User: How does an antibody grip a surface where arginines and aspartates lie among loops of small polar residues and alanines? The target is a DUF3455 domain-containing protein from Pseudomonadota.

Target sequence: MSLASRVAALASRIGLEVRTKIDATHPGVARAWVCFGYDGNQIVVRAAHNVAGVTRSAAGRYRVRFATPLPDANYCWAGLARSNTNSGTQRLLIVRATADEKTPTHVDVGCASAAGAFADSTEINLVVYR

Starting antibody Fv, numbered sequentially along each chain: VH: EVQLVQSGAEVKKPGASVKVSCKASGYTFTDNVMYWVRQAPGQGLEWIGEIDPDKGETNFNEKFKSRATLTVDTSTSTAYLELSSLRSEDTAVYYCARGFDTGYWGQGTLVTVSS VL: DIQMTQSPSSLSASVGDRVTITCKASQNVDDILAWFQQKPGKAPKGLIYSARYLQSGVPSRFSGSGSGTDFTLTISSLQPEDFATYYCQQEYSRLRTFGQGTKVEIK

Model: It has to pair charges, satisfy polar groups and fit closely against small side chains. Every structure and binding change here is a computed prediction, not an observation.

User: With the starting design as parent, how does a candidate with heavy K55Y and light D31E compare?

Model: It is predicted to bind far worse. In CDR-L1, light D31 hydrogen-bonds to target N84, rests against T85 and forms a salt bridge with R91. Glutamate keeps the charge but may overreach. Heavy K55, in CDR-H2, only grazes target A97 and T98. The candidate has no reliable pose, so its new contacts are unknown.

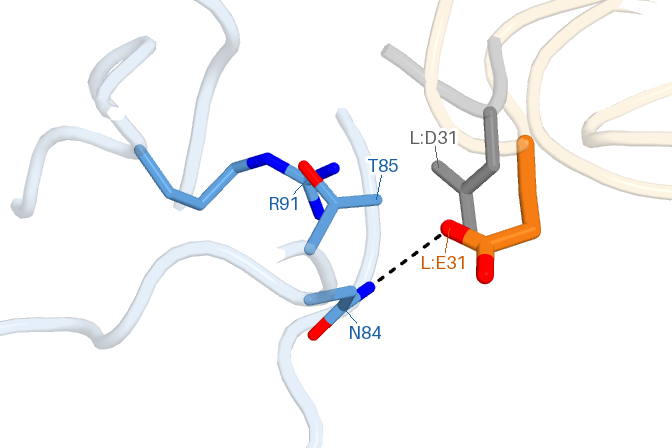
Light D31E near target N84, T85 and R91, with the old side chain gray, the new one orange and target residues blue. Only one of the repeated predictions is pictured each time, with dashes for its possible hydrogen bonds; some don't hold up in repeat predictions, and the text doesn't count them.

User: Should heavy N32R with light Y92G and R94Y bind worse than the parent?

Model: Yes, far worse by prediction, with no dependable pose. In CDR-L3, light Y92 lies against target T89, S113 and A115, and its backbone hydrogen-bonds to S113. Glycine removes the ring and may loosen the loop. Light R94 gives up the side chain touching target G116, while heavy N32R puts a positive charge near target R61. Any of these could contribute.

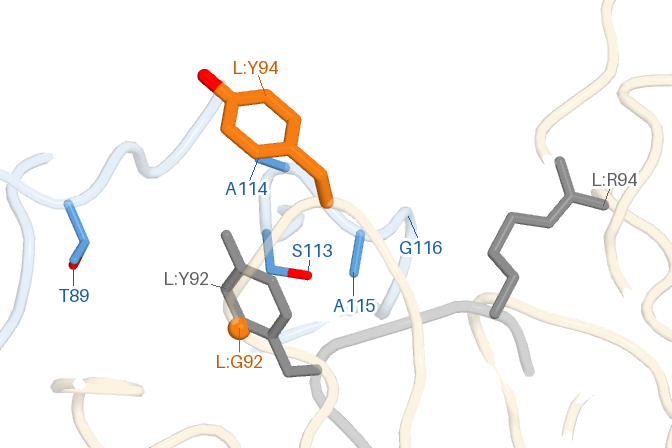
Light Y92G and R94Y beside target T89, S113, A115 and G116.

User: Better, worse or tie for light D30S, D31Q and Y92Q?

Model: Worse, by a large predicted margin. Light D30 hydrogen-bonds to target S83, T85, S87 and T89, and joins light D31 in pairing with target R91. Serine and glutamine remain polar but cannot form those salt bridges, and the light Y92 ring goes too. No convincing pose emerges.

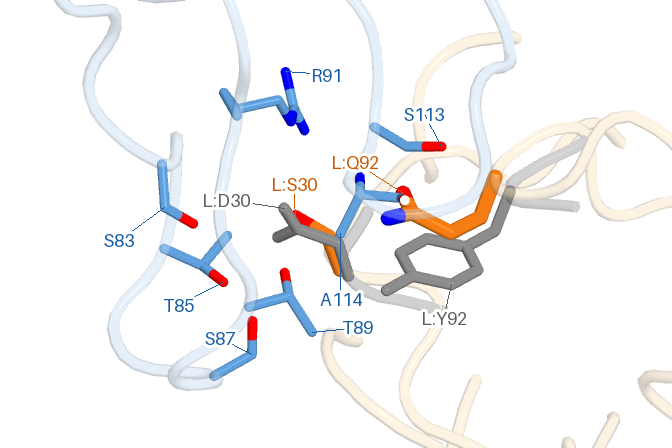
Light Y92Q and D30S laid onto the parent's pose, near target S83, T85, S87, T89, R91 and S113.

User: Rank light N28F, E91D and Y92L against the parent.

Model: The parent is predicted to bind far more strongly. Light N28 hydrogen-bonds to the backbone of target S87, which a phenylalanine side chain cannot do. Leucine at light 92 is hydrophobic but lacks tyrosine's flat face, and light E91 only brushes target A117. Without a settled pose, these explanations remain inferences.

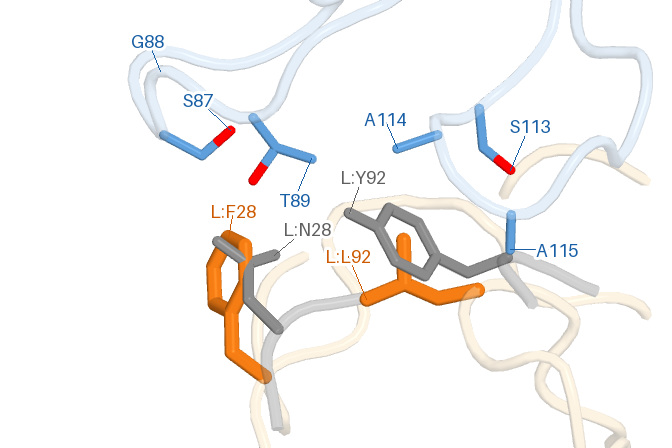
Light Y92L and N28F beside target S87, G88, T89, S113 and A115.

User: What do heavy D31E, light Y92L and light S93T do to binding?

Model: They sharply weaken predicted binding and leave the pose uncertain. Heavy D31 hydrogen-bonds to target R61 through its backbone, which glutamate could preserve, and light S93 hardly meets target A115 and A117. Both swaps are conservative, so suspicion falls again on losing light Y92, though it is not tested alone.

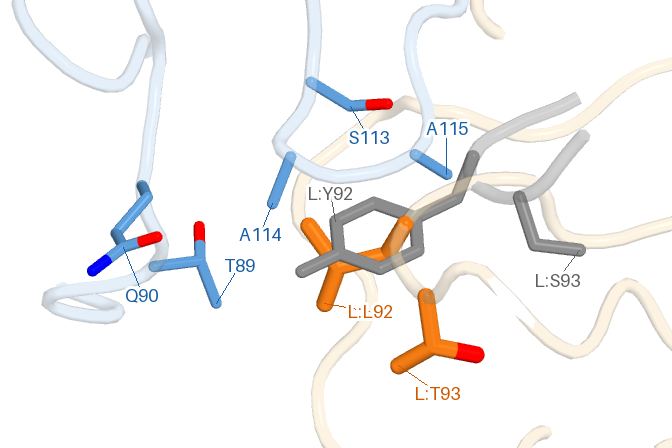
Light Y92L and S93T near target T89, S113 and A115.

User: How does the candidate with heavy T30D, heavy D54E and light I32D compare?

Model: It is expected to bind far worse, and cannot be placed reliably. Light I32 nestles against target R91, S113 and A119. Aspartate might seem a good partner for arginine, but it removes nonpolar surface and crowds another charge beside light D30 and D31. The heavy swaps alter a glancing contact with target R61 and packing against A99, respectively.

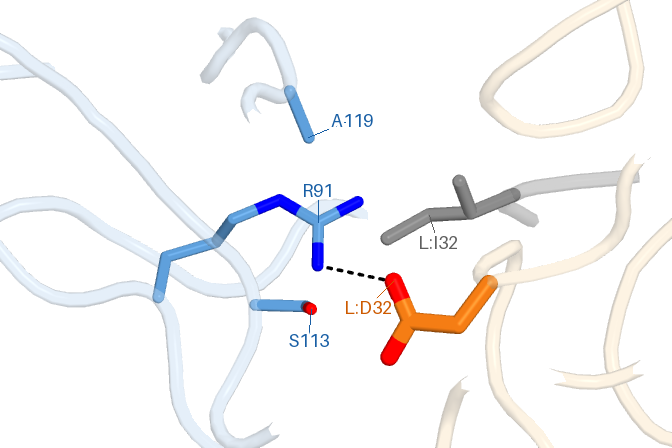
Light I32D beside target R91, S113 and A119.

User: Should we expect weaker binding from heavy D54E, heavy K55F and light Y53K?

Model: Yes, far weaker in the model. In CDR-L2, light Y53 rests on target D39 and G40. Lysine could complement the aspartate but offers no ring to cover that loop. The heavy swaps add bulk near target A97, T98 and A99. With no trustworthy pose, the effects cannot be separated.

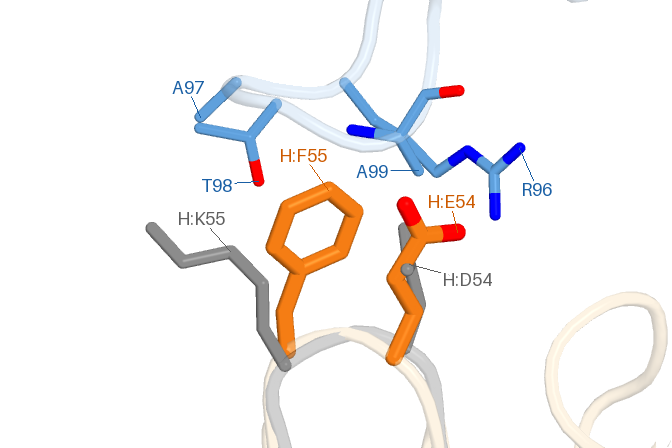
Heavy D54E and K55F laid onto the parent's pose, near target R96, A97, T98 and A99.

User: Better, worse or tie for heavy T30Y, heavy D54Y and light D30G?

Model: Much worse, as predicted, with the pose unresolved. Glycine removes the carboxylate that ties light D30 to target R91 and the serine- and threonine-rich loop, a plausible cause. The tyrosines must also find room near target R61 and A99.

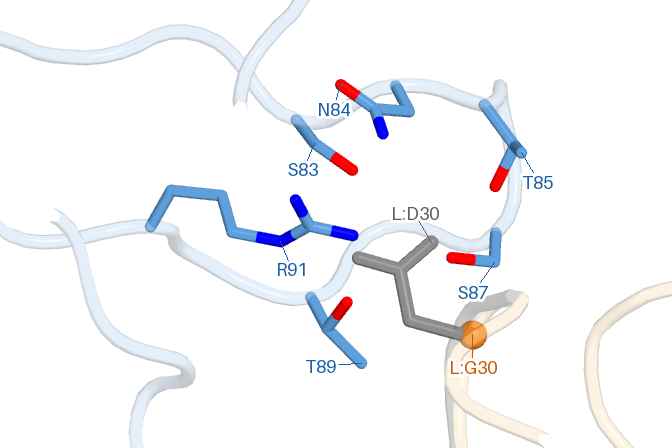
Light D30G laid onto the parent's pose, near target S83, T85, S87, T89 and R91.

User: Which binds more strongly, the parent or heavy D54E with light Y53E and R94S?

Model: The parent, by a wide computed margin. Glutamate at light 53 trades a ring for a negative charge beside target D39, inviting repulsion. Serine at light 94 may fall short of target G116, and heavy 54 again lengthens beside target A99. No firm pose is available to check this.

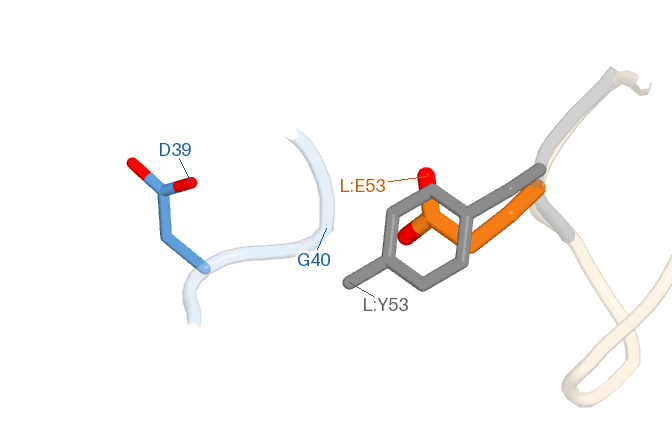
Light Y53E laid onto the parent's pose, beside target D39 and G40.

User: What do heavy K55Y and light I32L do to binding?

Model: They strengthen predicted binding, and this candidate becomes the parent. Where lysine scarcely reached the target, heavy Y55 lies against target R96, T98 and A99, hydrogen-bonding to T98 and to the backbones of T98 and A99. A polar aromatic plausibly suits this arginine-flanked loop better than another positive charge. Light L32 keeps target R91 and A119 but loses S113.

The contacts point toward the tyrosine, though neither swap is isolated. Its presence in the first candidate also suggests that light D31E was the liability there.

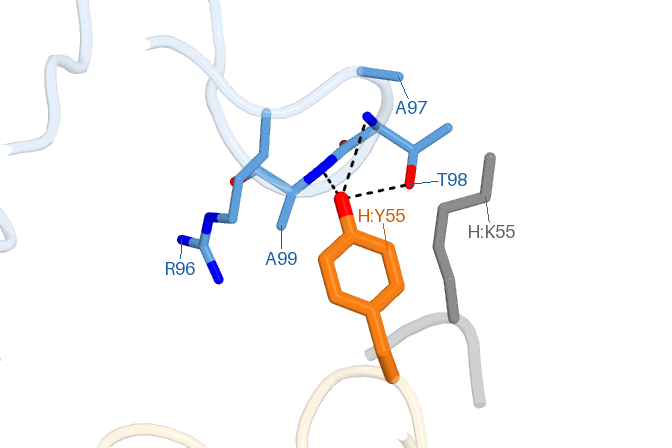
Heavy K55Y beside target R96, A97, T98 and A99.

User: How does heavy D54T with light L32Y and E91D compare with this parent?

Model: Predicted binding is far worse, without a credible pose. In this parent, heavy D54 forms salt bridges with target R61 and R96, which threonine cannot maintain. Tyrosine may be too large for light L32's place against target R91 and A119. Light E91D shortens a side chain with little contact to lose.

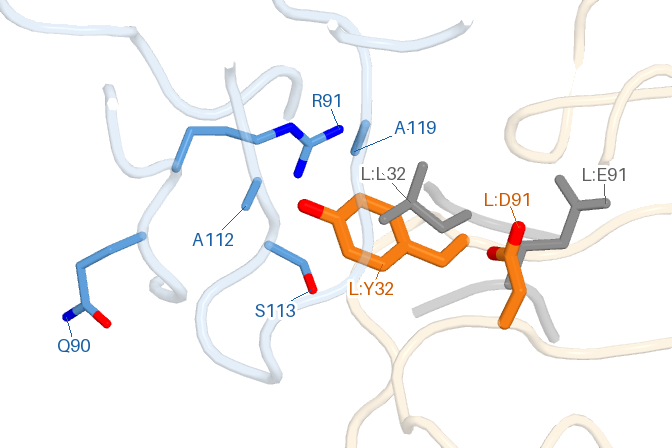
Light L32Y and E91D laid onto the parent's pose, near target R91, S113 and A119.

User: Should heavy D54Y with light L32S bind worse?

Model: Yes, the model puts it far behind and finds no clear pose. Tyrosine removes heavy D54's charge pairing with target R61 and R96, while serine shrinks light L32's nonpolar contact with target R91 and A119. Since candidates with glutamate at heavy 54 also lose, length may matter there as well as charge.

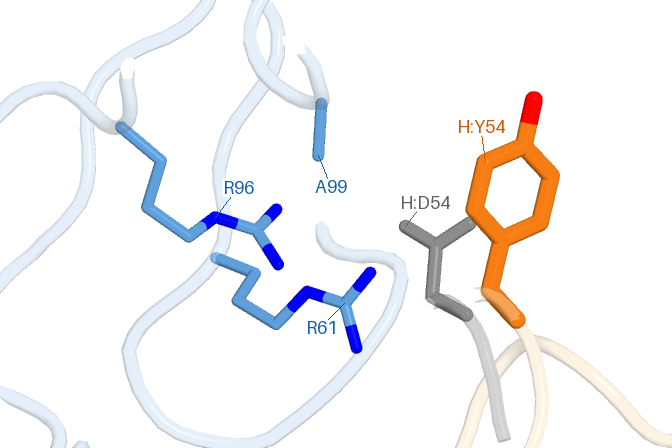
Heavy D54Y laid onto the parent's pose, near target R61, R96 and A99.

User: Better, worse or tie for light Y49F and Y92N?

Model: Far worse in prediction, with the placement in doubt. Light Y49, a framework residue, hydrogen-bonds to the backbone of target G40, and phenylalanine lacks the necessary hydroxyl. Asparagine at light 92 could keep the backbone bond to target S113 but would probably cover S113 and A115 less well.

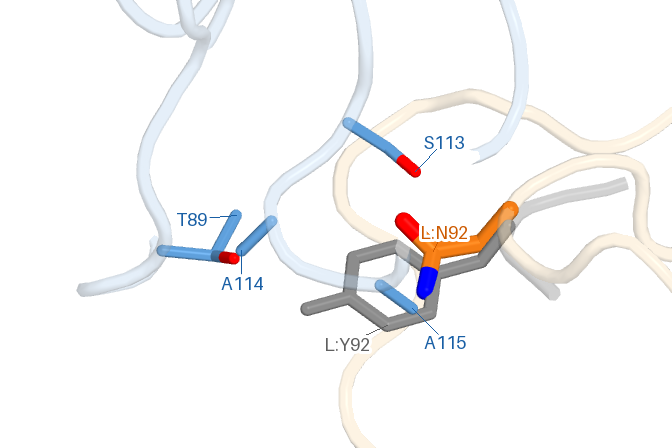
Light Y92N beside target T89, S113, A114 and A115.

User: Rank heavy D31H, D52T and F100V against the parent.

Model: The candidate is predicted to bind more strongly, so these swaps carry forward. In CDR-H1, heavy H31 retains aspartate's contact with target S57 and backbone bond to R61, adding a hydrogen bond to S57 and packing against R61. Its polar ring plausibly serves both roles. Heavy T52 skims target R61 and F118, where aspartate only skimmed R96. In CDR-H3, heavy V100 touches target A59 as phenylalanine did.

Nearby, heavy N32 gains contact with target A58 and a bond to the S57 backbone. Heavy Y55 now reaches target R61, while heavy D54 loses its salt bridge to target R96. No single swap can take the credit.

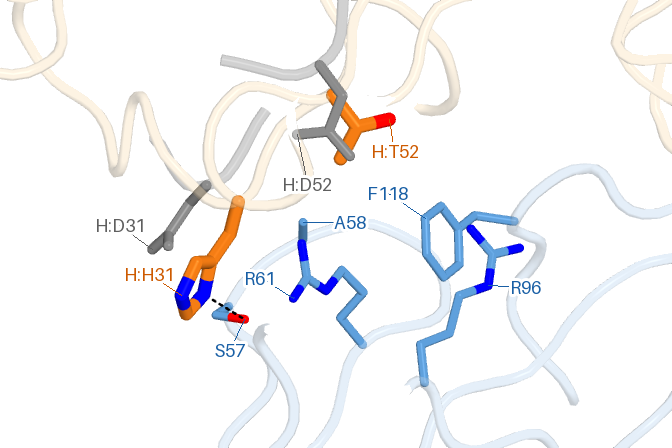
Heavy D31H and D52T near target S57, A58, R61, R96 and F118.

User: Which design is best overall?

Model: That last candidate, carrying heavy D31H, D52T, K55Y and F100V with light I32L. It is predicted to bind far better than the start, with moderate confidence in its interface.

Final sequence: VH: EVQLVQSGAEVKKPGASVKVSCKASGYTFTHNVMYWVRQAPGQGLEWIGEITPDYGETNFNEKFKSRATLTVDTSTSTAYLELSSLRSEDTAVYYCARGVDTGYWGQGTLVTVSS VL: DIQMTQSPSSLSASVGDRVTITCKASQNVDDLLAWFQQKPGKAPKGLIYSARYLQSGVPSRFSGSGSGTDFTLTISSLQPEDFATYYCQQEYSRLRTFGQGTKVEIK

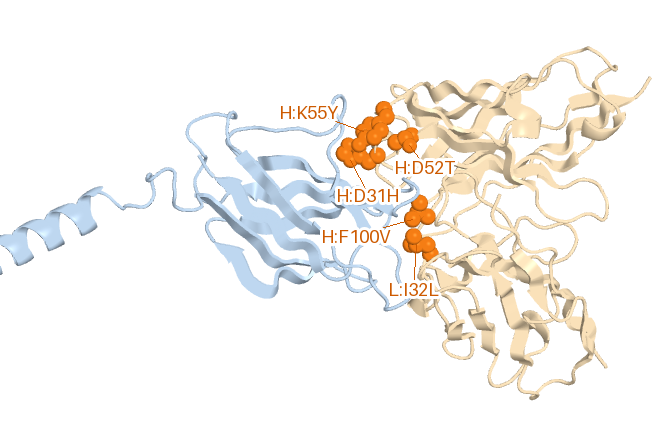
The whole final complex, with the target pale blue, the binder pale orange and side chains that differ from the start as orange spheres.

User: What does this target want from a binder?

Model: On the light chain, the predictions favor short carboxylates at 30 and 31 for target R91 and its neighboring polar loop, asparagine at 28 for target S87, and leucine-sized nonpolar bulk at 32. They favor keeping tyrosines at light 49 and 53 by target D39 and G40, and at light 92 against target S113 and A115.

On the heavy chain, they favor histidine at 31 by target S57 and R61, aspartate at 54 for target R61, and tyrosine at 55, which finally lies against target R61, R96, A99 and F118 and hydrogen-bonds to D100. Valine at heavy 100 suffices for target A59. Heavy E57 and D101 pair with target R96 and R56, respectively, although like charges persist between heavy D101 and target D120, and between light R94 and target R96.

The predictions discourage lengthening or neutralizing the aspartates at light 30, light 31 and heavy 54, replacing those tyrosines, or making light 32 polar or much larger. Because the swaps come in groups, each preference remains an inference.